Scientist: The target is a hydrogenase expression/formation protein from Desulfobulbaceae, and the binder is a 63-residue minibinder.

Target sequence: MRTLILGIGNLLLGDEGVGCRCVAALESRYSLPPEVVCEDGGTSGFELLPLIEDADTLIVIDAVADGRTPGTVILAEDDAVPRTMQQHVSLHQTGFCEVLAAAAVRDRRPGRLLLFGVEPKSLELGMELSPEAAQGMEKALEAVVKSLRDMGHQVQPKQAA

Starting binder: MSNVERLEEVARFMLGEAQERIDELREAGDHERAEALAEKKPSQAVGFEEVREFLAAEEAAAQ

Structure prediction before any mutation:
């Protein structure tokens, strides 16, 4: 069973990069089994289709603005994922929901979808996460690791180098 | 039903839901988020058209 962990968002727009930073943190801090693949999707669109269609489970990490307290983490599952991304401001990752729809109509959509959305504080130009989004990233990371373990993946912290 | 027709139904549904959310935000007075979503909607329509063209080409090649 293959699991794709996909971070999306623009690293140059402050907290919009939280998804990509979360994926980087996951790869940096944990040893992942070969069936779990991380991808920094950045601002990619249609190019993601083959990766998505090859996965049995897709976990998406993204900034999702809905007026909640910055750093709040939400979870959406399966059919709620595209609905959540459609109905909240999921910034500048144009094409992802459309690519997911393409996979669905081709009967290649992953059988399981999870979205971990982090409420942003600031989307100003910059490479740094706000303290609130950084805290939200840490919560999302822990939740992703728990989800991977609940699915039966062997996910272990890396030993300090 | 062809994958092109299935996609057109999905697109109609998703763009319709996006419009409903925009209307809700406007009625609630949250104009900043409403306008952010409204500005995203034309880009999404372009994205659906790109996917539709891919599916149409795929179906033509399969004949």
């Amino acid at each position: 069973m293959r699991t794709l962990i996909l971070g999306i968002g623009n690293l140059l727009l402050g907290d919009e990069g939280v998804g990509c930073r979360c994926v980087a943190a996951l790869e940096s801090r944990y040893s992942l089994p070969p069936e779990v693949v991380c991808e920094d999707g950045g601002t990619s669109g249609f190019e993601l289709l083959p990766l998505i269609e090859d996965a049995d489970t897709l976990i998406v990490i993204d900034a999702v603005a809905d007026g909640r307290t910055p750093g709040t983490v939400i979870l959406a599952e399966d059919d709620a994922v595209p609905r959540t991304m459609q109905q909240h401001v999921s910034l500048h990752q144009t094409g992802f929901c459309e690519v997911l729809a393409a996979a669905a109509v081709r009967d290649r959509r992953p059988g399981r979808l999870l979205l971990f959305g982090v409420e942003p504080k600031s989307l100003e130009l910059g490479m740094e996460l706000s303290p609130e989004a950084a805290q939200g990233m840490e919560k999302a990371l822990e939740a992703v690791v728990k989800s991977l373990r609940d699915m039966g993946h062997q996910v272990q912290p890396k030993q300090a180098a | 039903m062809s994958n092109v027709e299935r996609l057109e139904e999905v697109a109609r549904f998703m763009l319709g839901e996006a419009q409903e959310r925009i209307d809700e935000l406007r009625e609630a007075g949250d104009h900043e988020r409403a306008e952010a979503l409204a500005e995203k909607k034309p880009s999404q329509a372009v994205g659906f058209e790109e996917v539709r063209e891919f599916l149409a080409a795929e179906e033509a090649a399969a004949q």

Where is the site?

Colleague: The binder's two helices cover helical target residues, including Phe46, Gln86, Glu98 and Val105, and loops carrying Asp66 and Val89. All structures and binding effects here are computed, not measured.

Scientist: Take binder mutations asparagine 3 to glutamate, glutamate 17 to methionine, valine 51 to isoleucine and leucine 55 to isoleucine. On the target, Asn3 touches Val105; Glu17 grazes Arg83 and Gln87; Val51 meets Phe46, Glu98 and Ala102; and Leu55 meets Val105 and Arg106. Is this variant a downgrade?

Colleague: Yes, a large predicted downgrade. Glu3 pairs with target Arg106, but Met17 finds no steady partner, Ile51 trades Ala102 for Val99, and Ile55 hardly reaches the target. Binder Arg21 also loses its salt bridge to Asp66. The isoleucines may fit poorly, though neither is isolated.

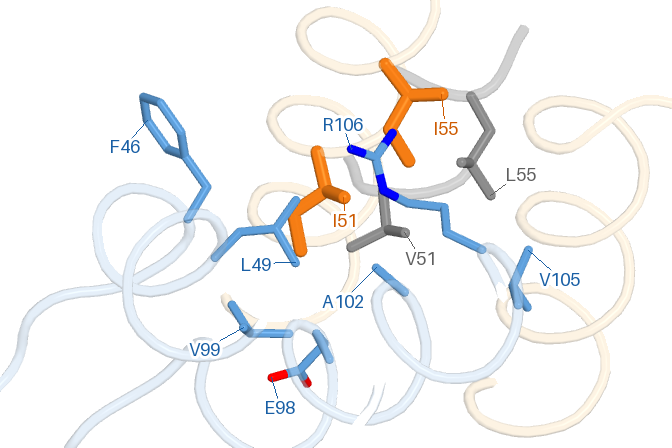
Valine 51 and leucine 55 to isoleucine near target Phe46, Ala102 and Arg106, with old side chains gray, new ones orange and target residues blue. Here and below, any dashes link polar atoms that lie close in one sampled model; some don't hold up in repeat predictions, and the text doesn't count them.

Scientist: What do leucine 15 to lysine, leucine 37 to tryptophan and lysine 40 to arginine do to affinity? Both leucines graze the target around Gln86, and Lys40 hydrogen-bonds to the Ser90 backbone.

Colleague: Predicted affinity barely moves. Trp37 rests on Gln86 and Gln87, Arg40 bonds to the Gln86 backbone, and Lys15 has no steady contact. Binder Ala18 and Arg21 lose packing, perhaps cancelling any gain.

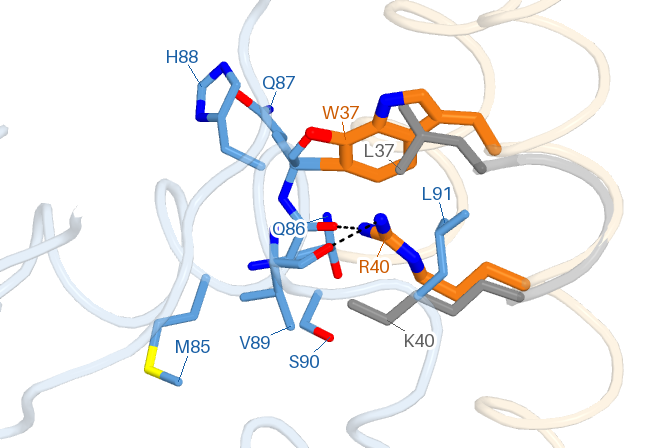
Lysine 40 to arginine and leucine 37 to tryptophan near target Gln86, Gln87 and Ser90.

Scientist: Met14 packs against target Gln86 and makes a backbone hydrogen bond with it. Would methionine 14 to alanine give a stronger or weaker binder?

Colleague: Neither; predicted binding is comparable. Ala14 only brushes Gln86, so the long side chain seems dispensable.

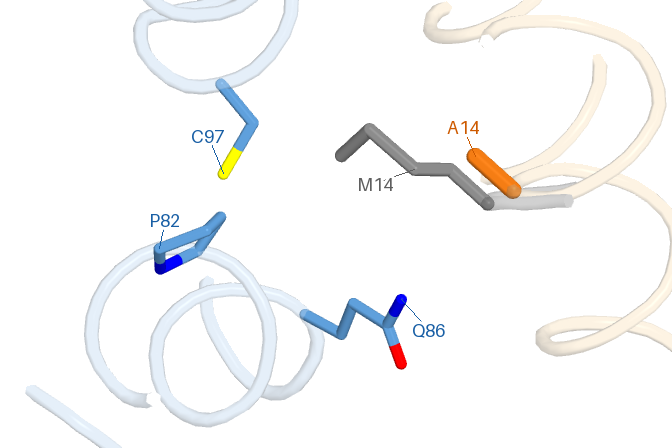
Methionine 14 to alanine beside target Gln86.

Scientist: Arg6 packs on target Val105, hydrogen-bonds to its backbone and forms a salt bridge with Asp107. Is binding better after arginine 6 to tryptophan?

Colleague: No, it is predicted to be far worse, with no reliable placement on the target. Tryptophan probably cannot replace arginine's reach and positive charge.

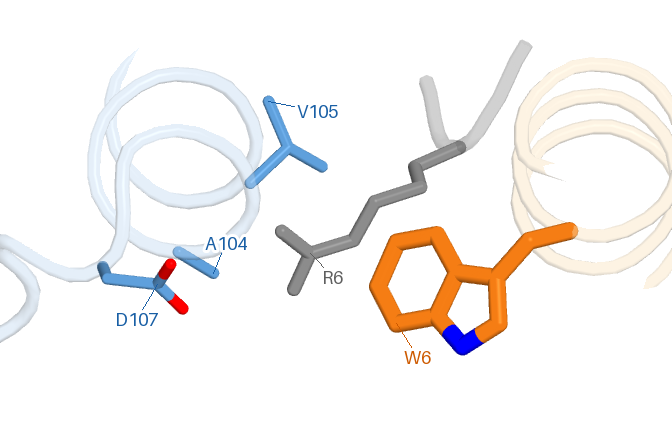
Arginine 6 to tryptophan, overlaid on the earlier pose near target Val105 and Asp107.

Scientist: Do arginine 6 to histidine, arginine 33 to glutamate and valine 51 to leucine raise, lower or preserve binding? Besides the contacts described, Arg33 forms a salt bridge and a backbone hydrogen bond with target Asp66.

Colleague: They lower predicted binding sharply, leaving the pose uncertain. Glu33 might repel Asp66, but losing Arg6 could suffice.

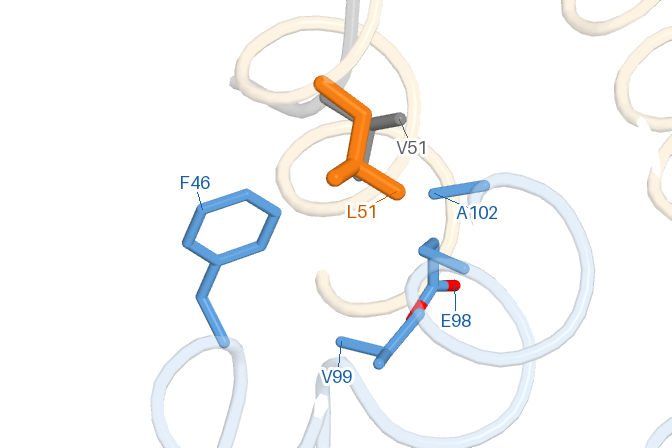
Valine 51 to leucine, overlaid on the earlier pose near target Phe46 and Ala102.

Scientist: Are arginine 21 to asparagine, arginine 33 to leucine and glutamine 44 to lysine a downgrade from the running best? Both arginines pair with target Asp66, Arg21 also bonds to the Gln87 backbone, and Gln44 bonds to Gln86 and Glu98.

Colleague: Yes, a steep predicted downgrade, without a dependable pose. Removing both positive partners of Asp66 is a plausible cause.

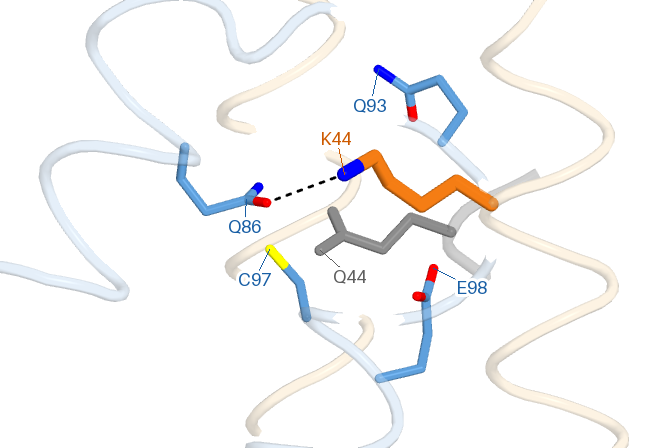
Glutamine 44 to lysine near target Gln86 and Glu98.

Scientist: How does affinity respond to arginines 6 and 21 to glutamine, arginine 33 to leucine and phenylalanine 54 to tryptophan? The arginines hold target aspartates, while Phe54 lies against Phe46, Leu49 and Arg106.

Colleague: Predicted affinity drops heavily, and no clear binding mode emerges. Neutral replacements cannot keep those salt bridges, which may obscure any effect of Trp54.

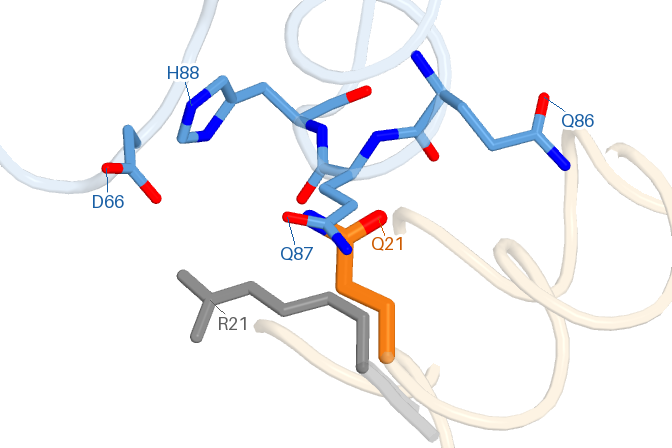
Arginine 21 to glutamine, overlaid on the earlier pose near target Asp66 and Gln87.

Scientist: Would arginine 6 to proline alone, at the contact with target Val105 and Asp107, make a stronger or weaker binder?

Colleague: Much weaker in the prediction, with no settled pose. Proline removes the charge and may also distort the first helix.

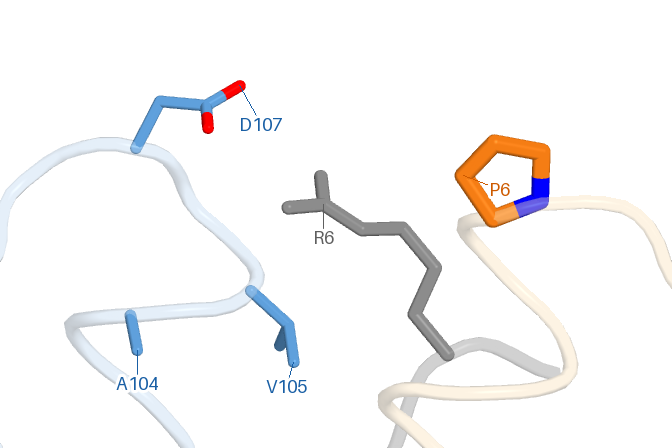
Arginine 6 to proline, overlaid on the earlier pose near target Val105 and Asp107.

Scientist: Is binding better after arginine 6 to tyrosine, leucine 15 to lysine, glutamine 44 to asparagine and phenylalanine 48 to methionine? Arg6 holds target Asp107, Leu15 grazes Gln86, and Gln44 and Phe48 touch Glu98.

Colleague: No, it is computed to be far worse, and the placement is unreliable. Losing Arg6 could explain that, so the other mutations are hard to judge.

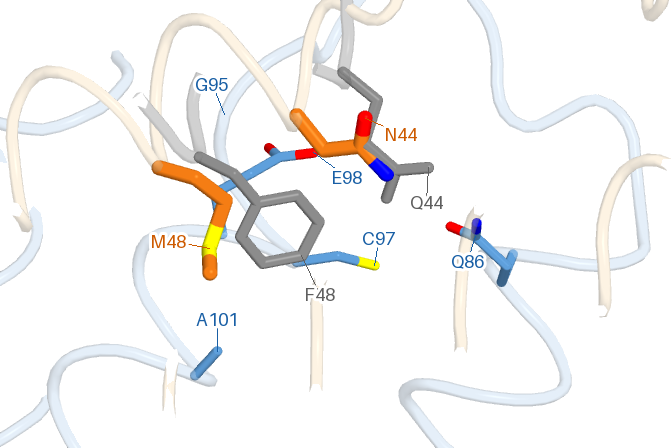
Glutamine 44 to asparagine and phenylalanine 48 to methionine, overlaid on the earlier pose near target Gln86 and Glu98.

Scientist: Does lysine 40 to asparagine, at the hydrogen bond to target Ser90, raise, lower or preserve binding?

Colleague: It roughly preserves predicted binding. The shorter Asn40 only skims Val89 and Ser90, suggesting that bond contributes little.

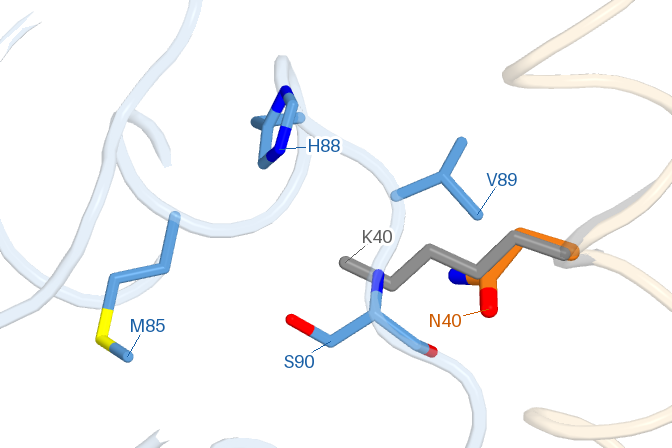
Lysine 40 to asparagine near target Val89 and Ser90.

Scientist: Are arginine 6 to methionine, leucine 15 to lysine and phenylalanine 48 to methionine a downgrade? The originals meet target Val105 and Asp107, Gln86, and Glu98, respectively.

Colleague: Yes, a large predicted one, with no trustworthy pose. Methionine is long and flexible but uncharged, so shape alone may not suffice at position 6.

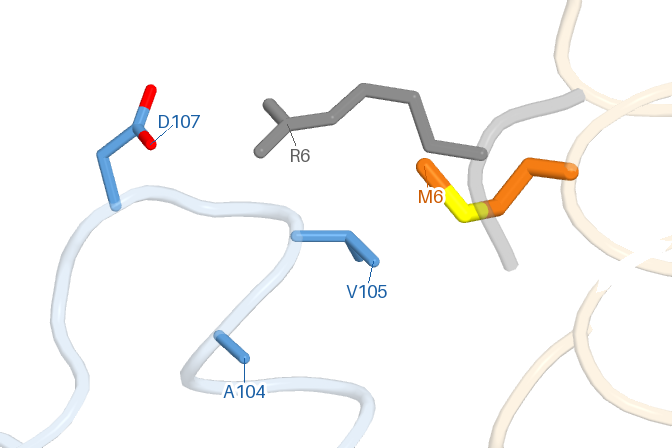
Arginine 6 to methionine, overlaid on the earlier pose near target Val105 and Asp107.

Scientist: What do arginine 21 to isoleucine, lysine 40 to glutamine and phenylalanine 54 to leucine do to affinity? The originals engage target Asp66 and Gln87, Ser90, and the Phe46 patch, respectively.

Colleague: They greatly reduce predicted affinity, leaving the pose unresolved. Position 40 tolerates other changes, so suspicion falls on the lost Arg21 or the lost aromatic ring.

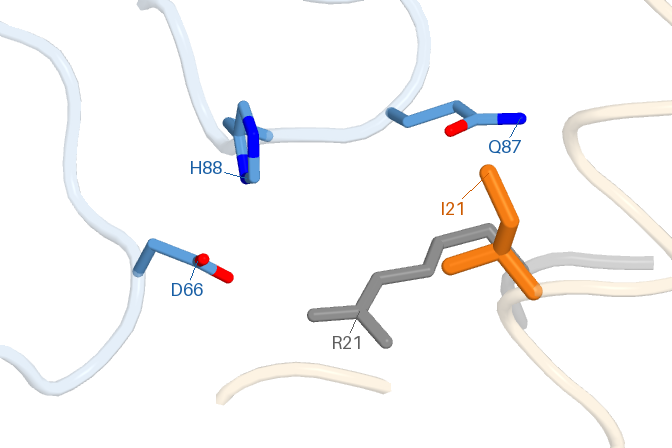
Arginine 21 to isoleucine, overlaid on the earlier pose near target Asp66 and Gln87.

Scientist: Would methionine 14 to glutamine, glutamate 17 to tyrosine, arginine 21 to histidine and phenylalanine 54 to tyrosine be stronger or weaker? The first three sit along target Gln86 and Gln87, with Arg21 reaching Asp66, and Phe54 covers Phe46, Leu49 and Arg106.

Colleague: Weaker, as modelled. Gln14 and Tyr17 hydrogen-bond to Gln86 and Gln87, respectively, and Tyr54 keeps Phe46 and Leu49. But His21 lacks the salt bridge, and binder Arg33 loses its bond to the Asp66 backbone, which may outweigh the gains.

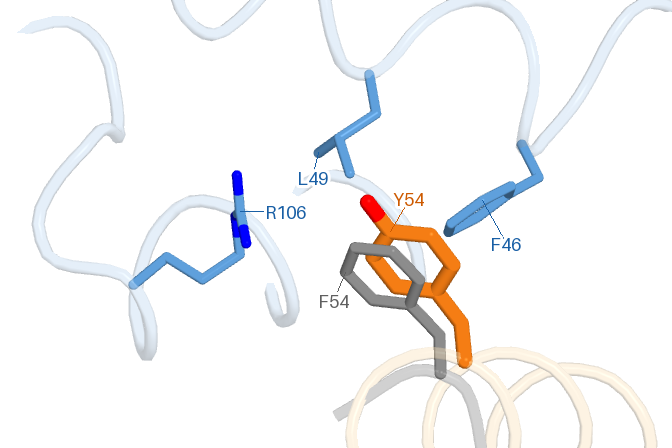
Phenylalanine 54 to tyrosine near target Phe46, Leu49 and Arg106.

Scientist: Ala18 packs against target Gln86. Is binding better after alanine 18 to methionine?

Colleague: Better, yes, by prediction, so this becomes the running best. Met18 has the same partner; it may cover Gln86 more fully, but the contacts alone do not explain the gain.

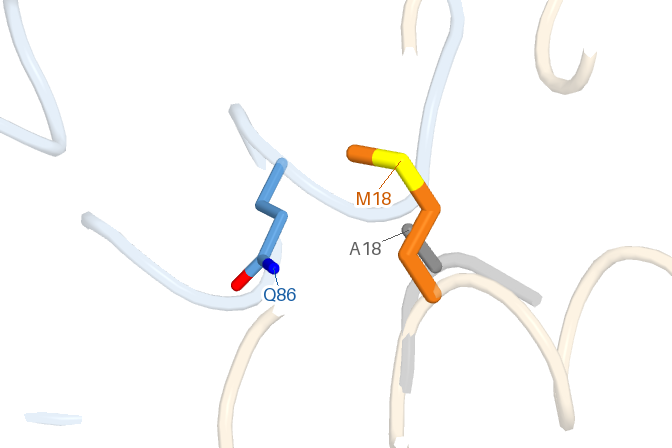
Alanine 18 to methionine beside target Gln86.

Scientist: With Met18 kept, do leucine 7 to tyrosine, glycine 47 to threonine and phenylalanine 54 to tyrosine raise, lower or preserve binding? Leu7 touches target Ala101, Gly47 grazes Glu98, and Phe54 covers the Phe46 patch.

Colleague: They raise predicted binding, and all carry forward. Tyr7 spans Ala101, Ala102 and Val105 and hydrogen-bonds to the Glu98 backbone. Thr47 packs on Glu98, while Tyr54 keeps only Phe46 and binder Val51 loses some contacts. Fuller coverage of the Glu98 helix may help, though no mutation earns sole credit.

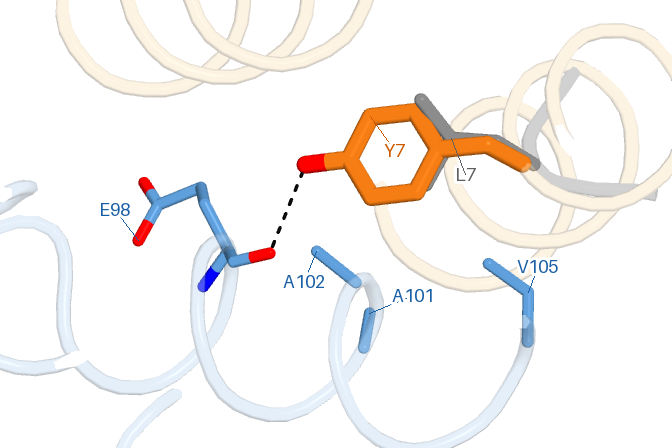
Leucine 7 to tyrosine near target Glu98, Ala101, Ala102 and Val105.

Scientist: Are methionine 14 to threonine, glutamate 39 to leucine, serine 43 to methionine and glutamine 44 to methionine a downgrade from that running best? Met14 bonds with target Gln86, Gln44 with Gln86 and Glu98, and the others lack steady contacts.

Colleague: No, a predicted upgrade, and all are kept. Thr14 and Met44 give up hydrogen bonds but still pack on Gln86 and Glu98, respectively. Met43 reaches Gln93, binder Glu32 meets Leu123, and Leu39 has no steady partner. Broader packing may outweigh the lost bonds.

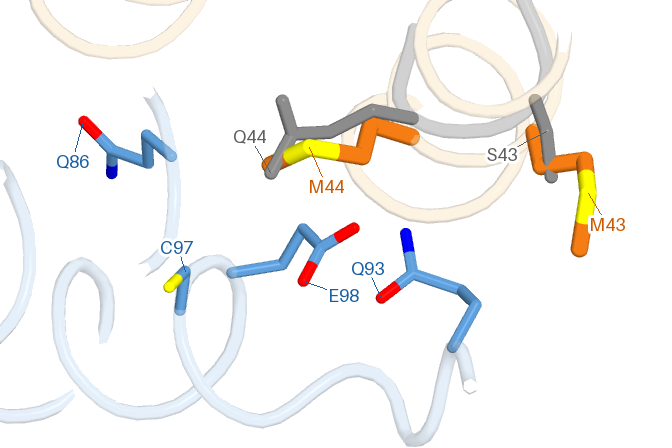
Glutamine 44 and serine 43 to methionine near target Gln93 and Glu98.

Scientist: Arg33 now packs against target Asp66 and Val89. What does arginine 33 to tyrosine do to affinity?

Colleague: It leaves predicted affinity about level, so Arg33 stays. Tyr33 lies against Ala65, Val89 and Leu123, and binder Arg6 regains its bond to the Val105 backbone. Charge at position 33 appears unnecessary in this design.

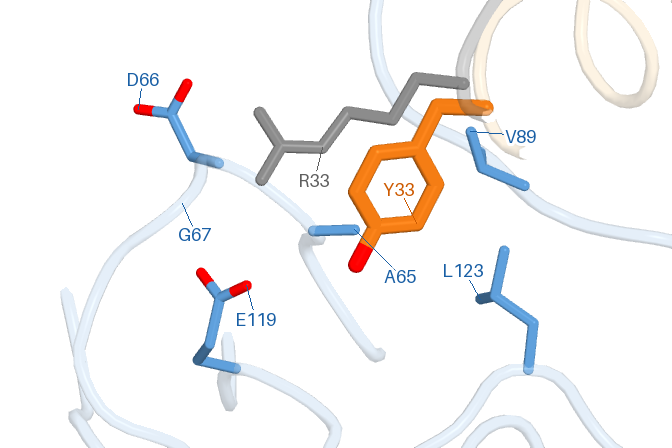
Arginine 33 to tyrosine near target Ala65, Asp66, Val89 and Leu123.

Scientist: Which design is best overall?

Colleague: The one with Tyr7, Thr14, Met18, Leu39, Met43, Met44, Thr47 and Tyr54. Its modelled interface is confident, and its predicted binding is far better than at the start.

Final binder: MSNVERYEEVARFTLGEMQERIDELREAGDHERAEALALKKPMMAVTFEEVREYLAAEEAAAQ

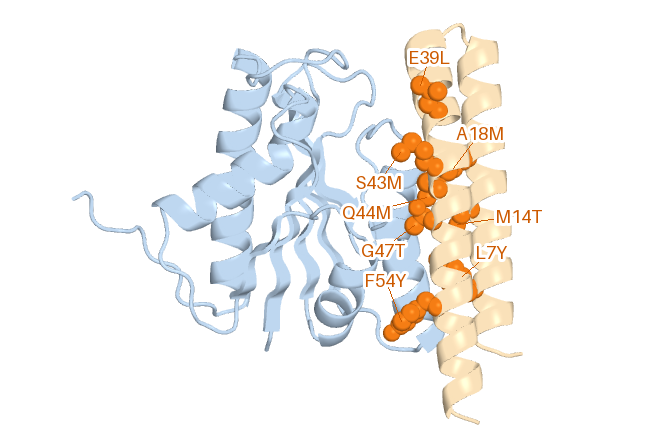
The final complex, with the target pale blue, the binder pale orange and side chains that differ from the start as orange spheres.

Scientist: What does this target want from a binder?

Colleague: The predictions favor keeping Arg6 by target Val105 and Arg21 by Gln87. Every variant replacing either fares worse, although Arg21 is never changed alone and neither retains its salt bridge in the final model.

They also favor broad packing: Tyr7 across target Ala101 to Val105, Met43 on Gln93, and Met44, Thr47 and Phe48 around Glu98, mostly supported by combined mutations. Met18 helps on its own, despite lacking a steady contact in the final model. The best design also has Val51 and an aromatic residue at 54 against target Phe46, with Leu55 and Glu58 meeting Arg106.

Positions 14, 33 and 40 tolerate some substitution. Avoid proline or uncharged replacements at 6, stripping both arginines from beside target Asp66, and, more tentatively, isoleucines at 51 and 55.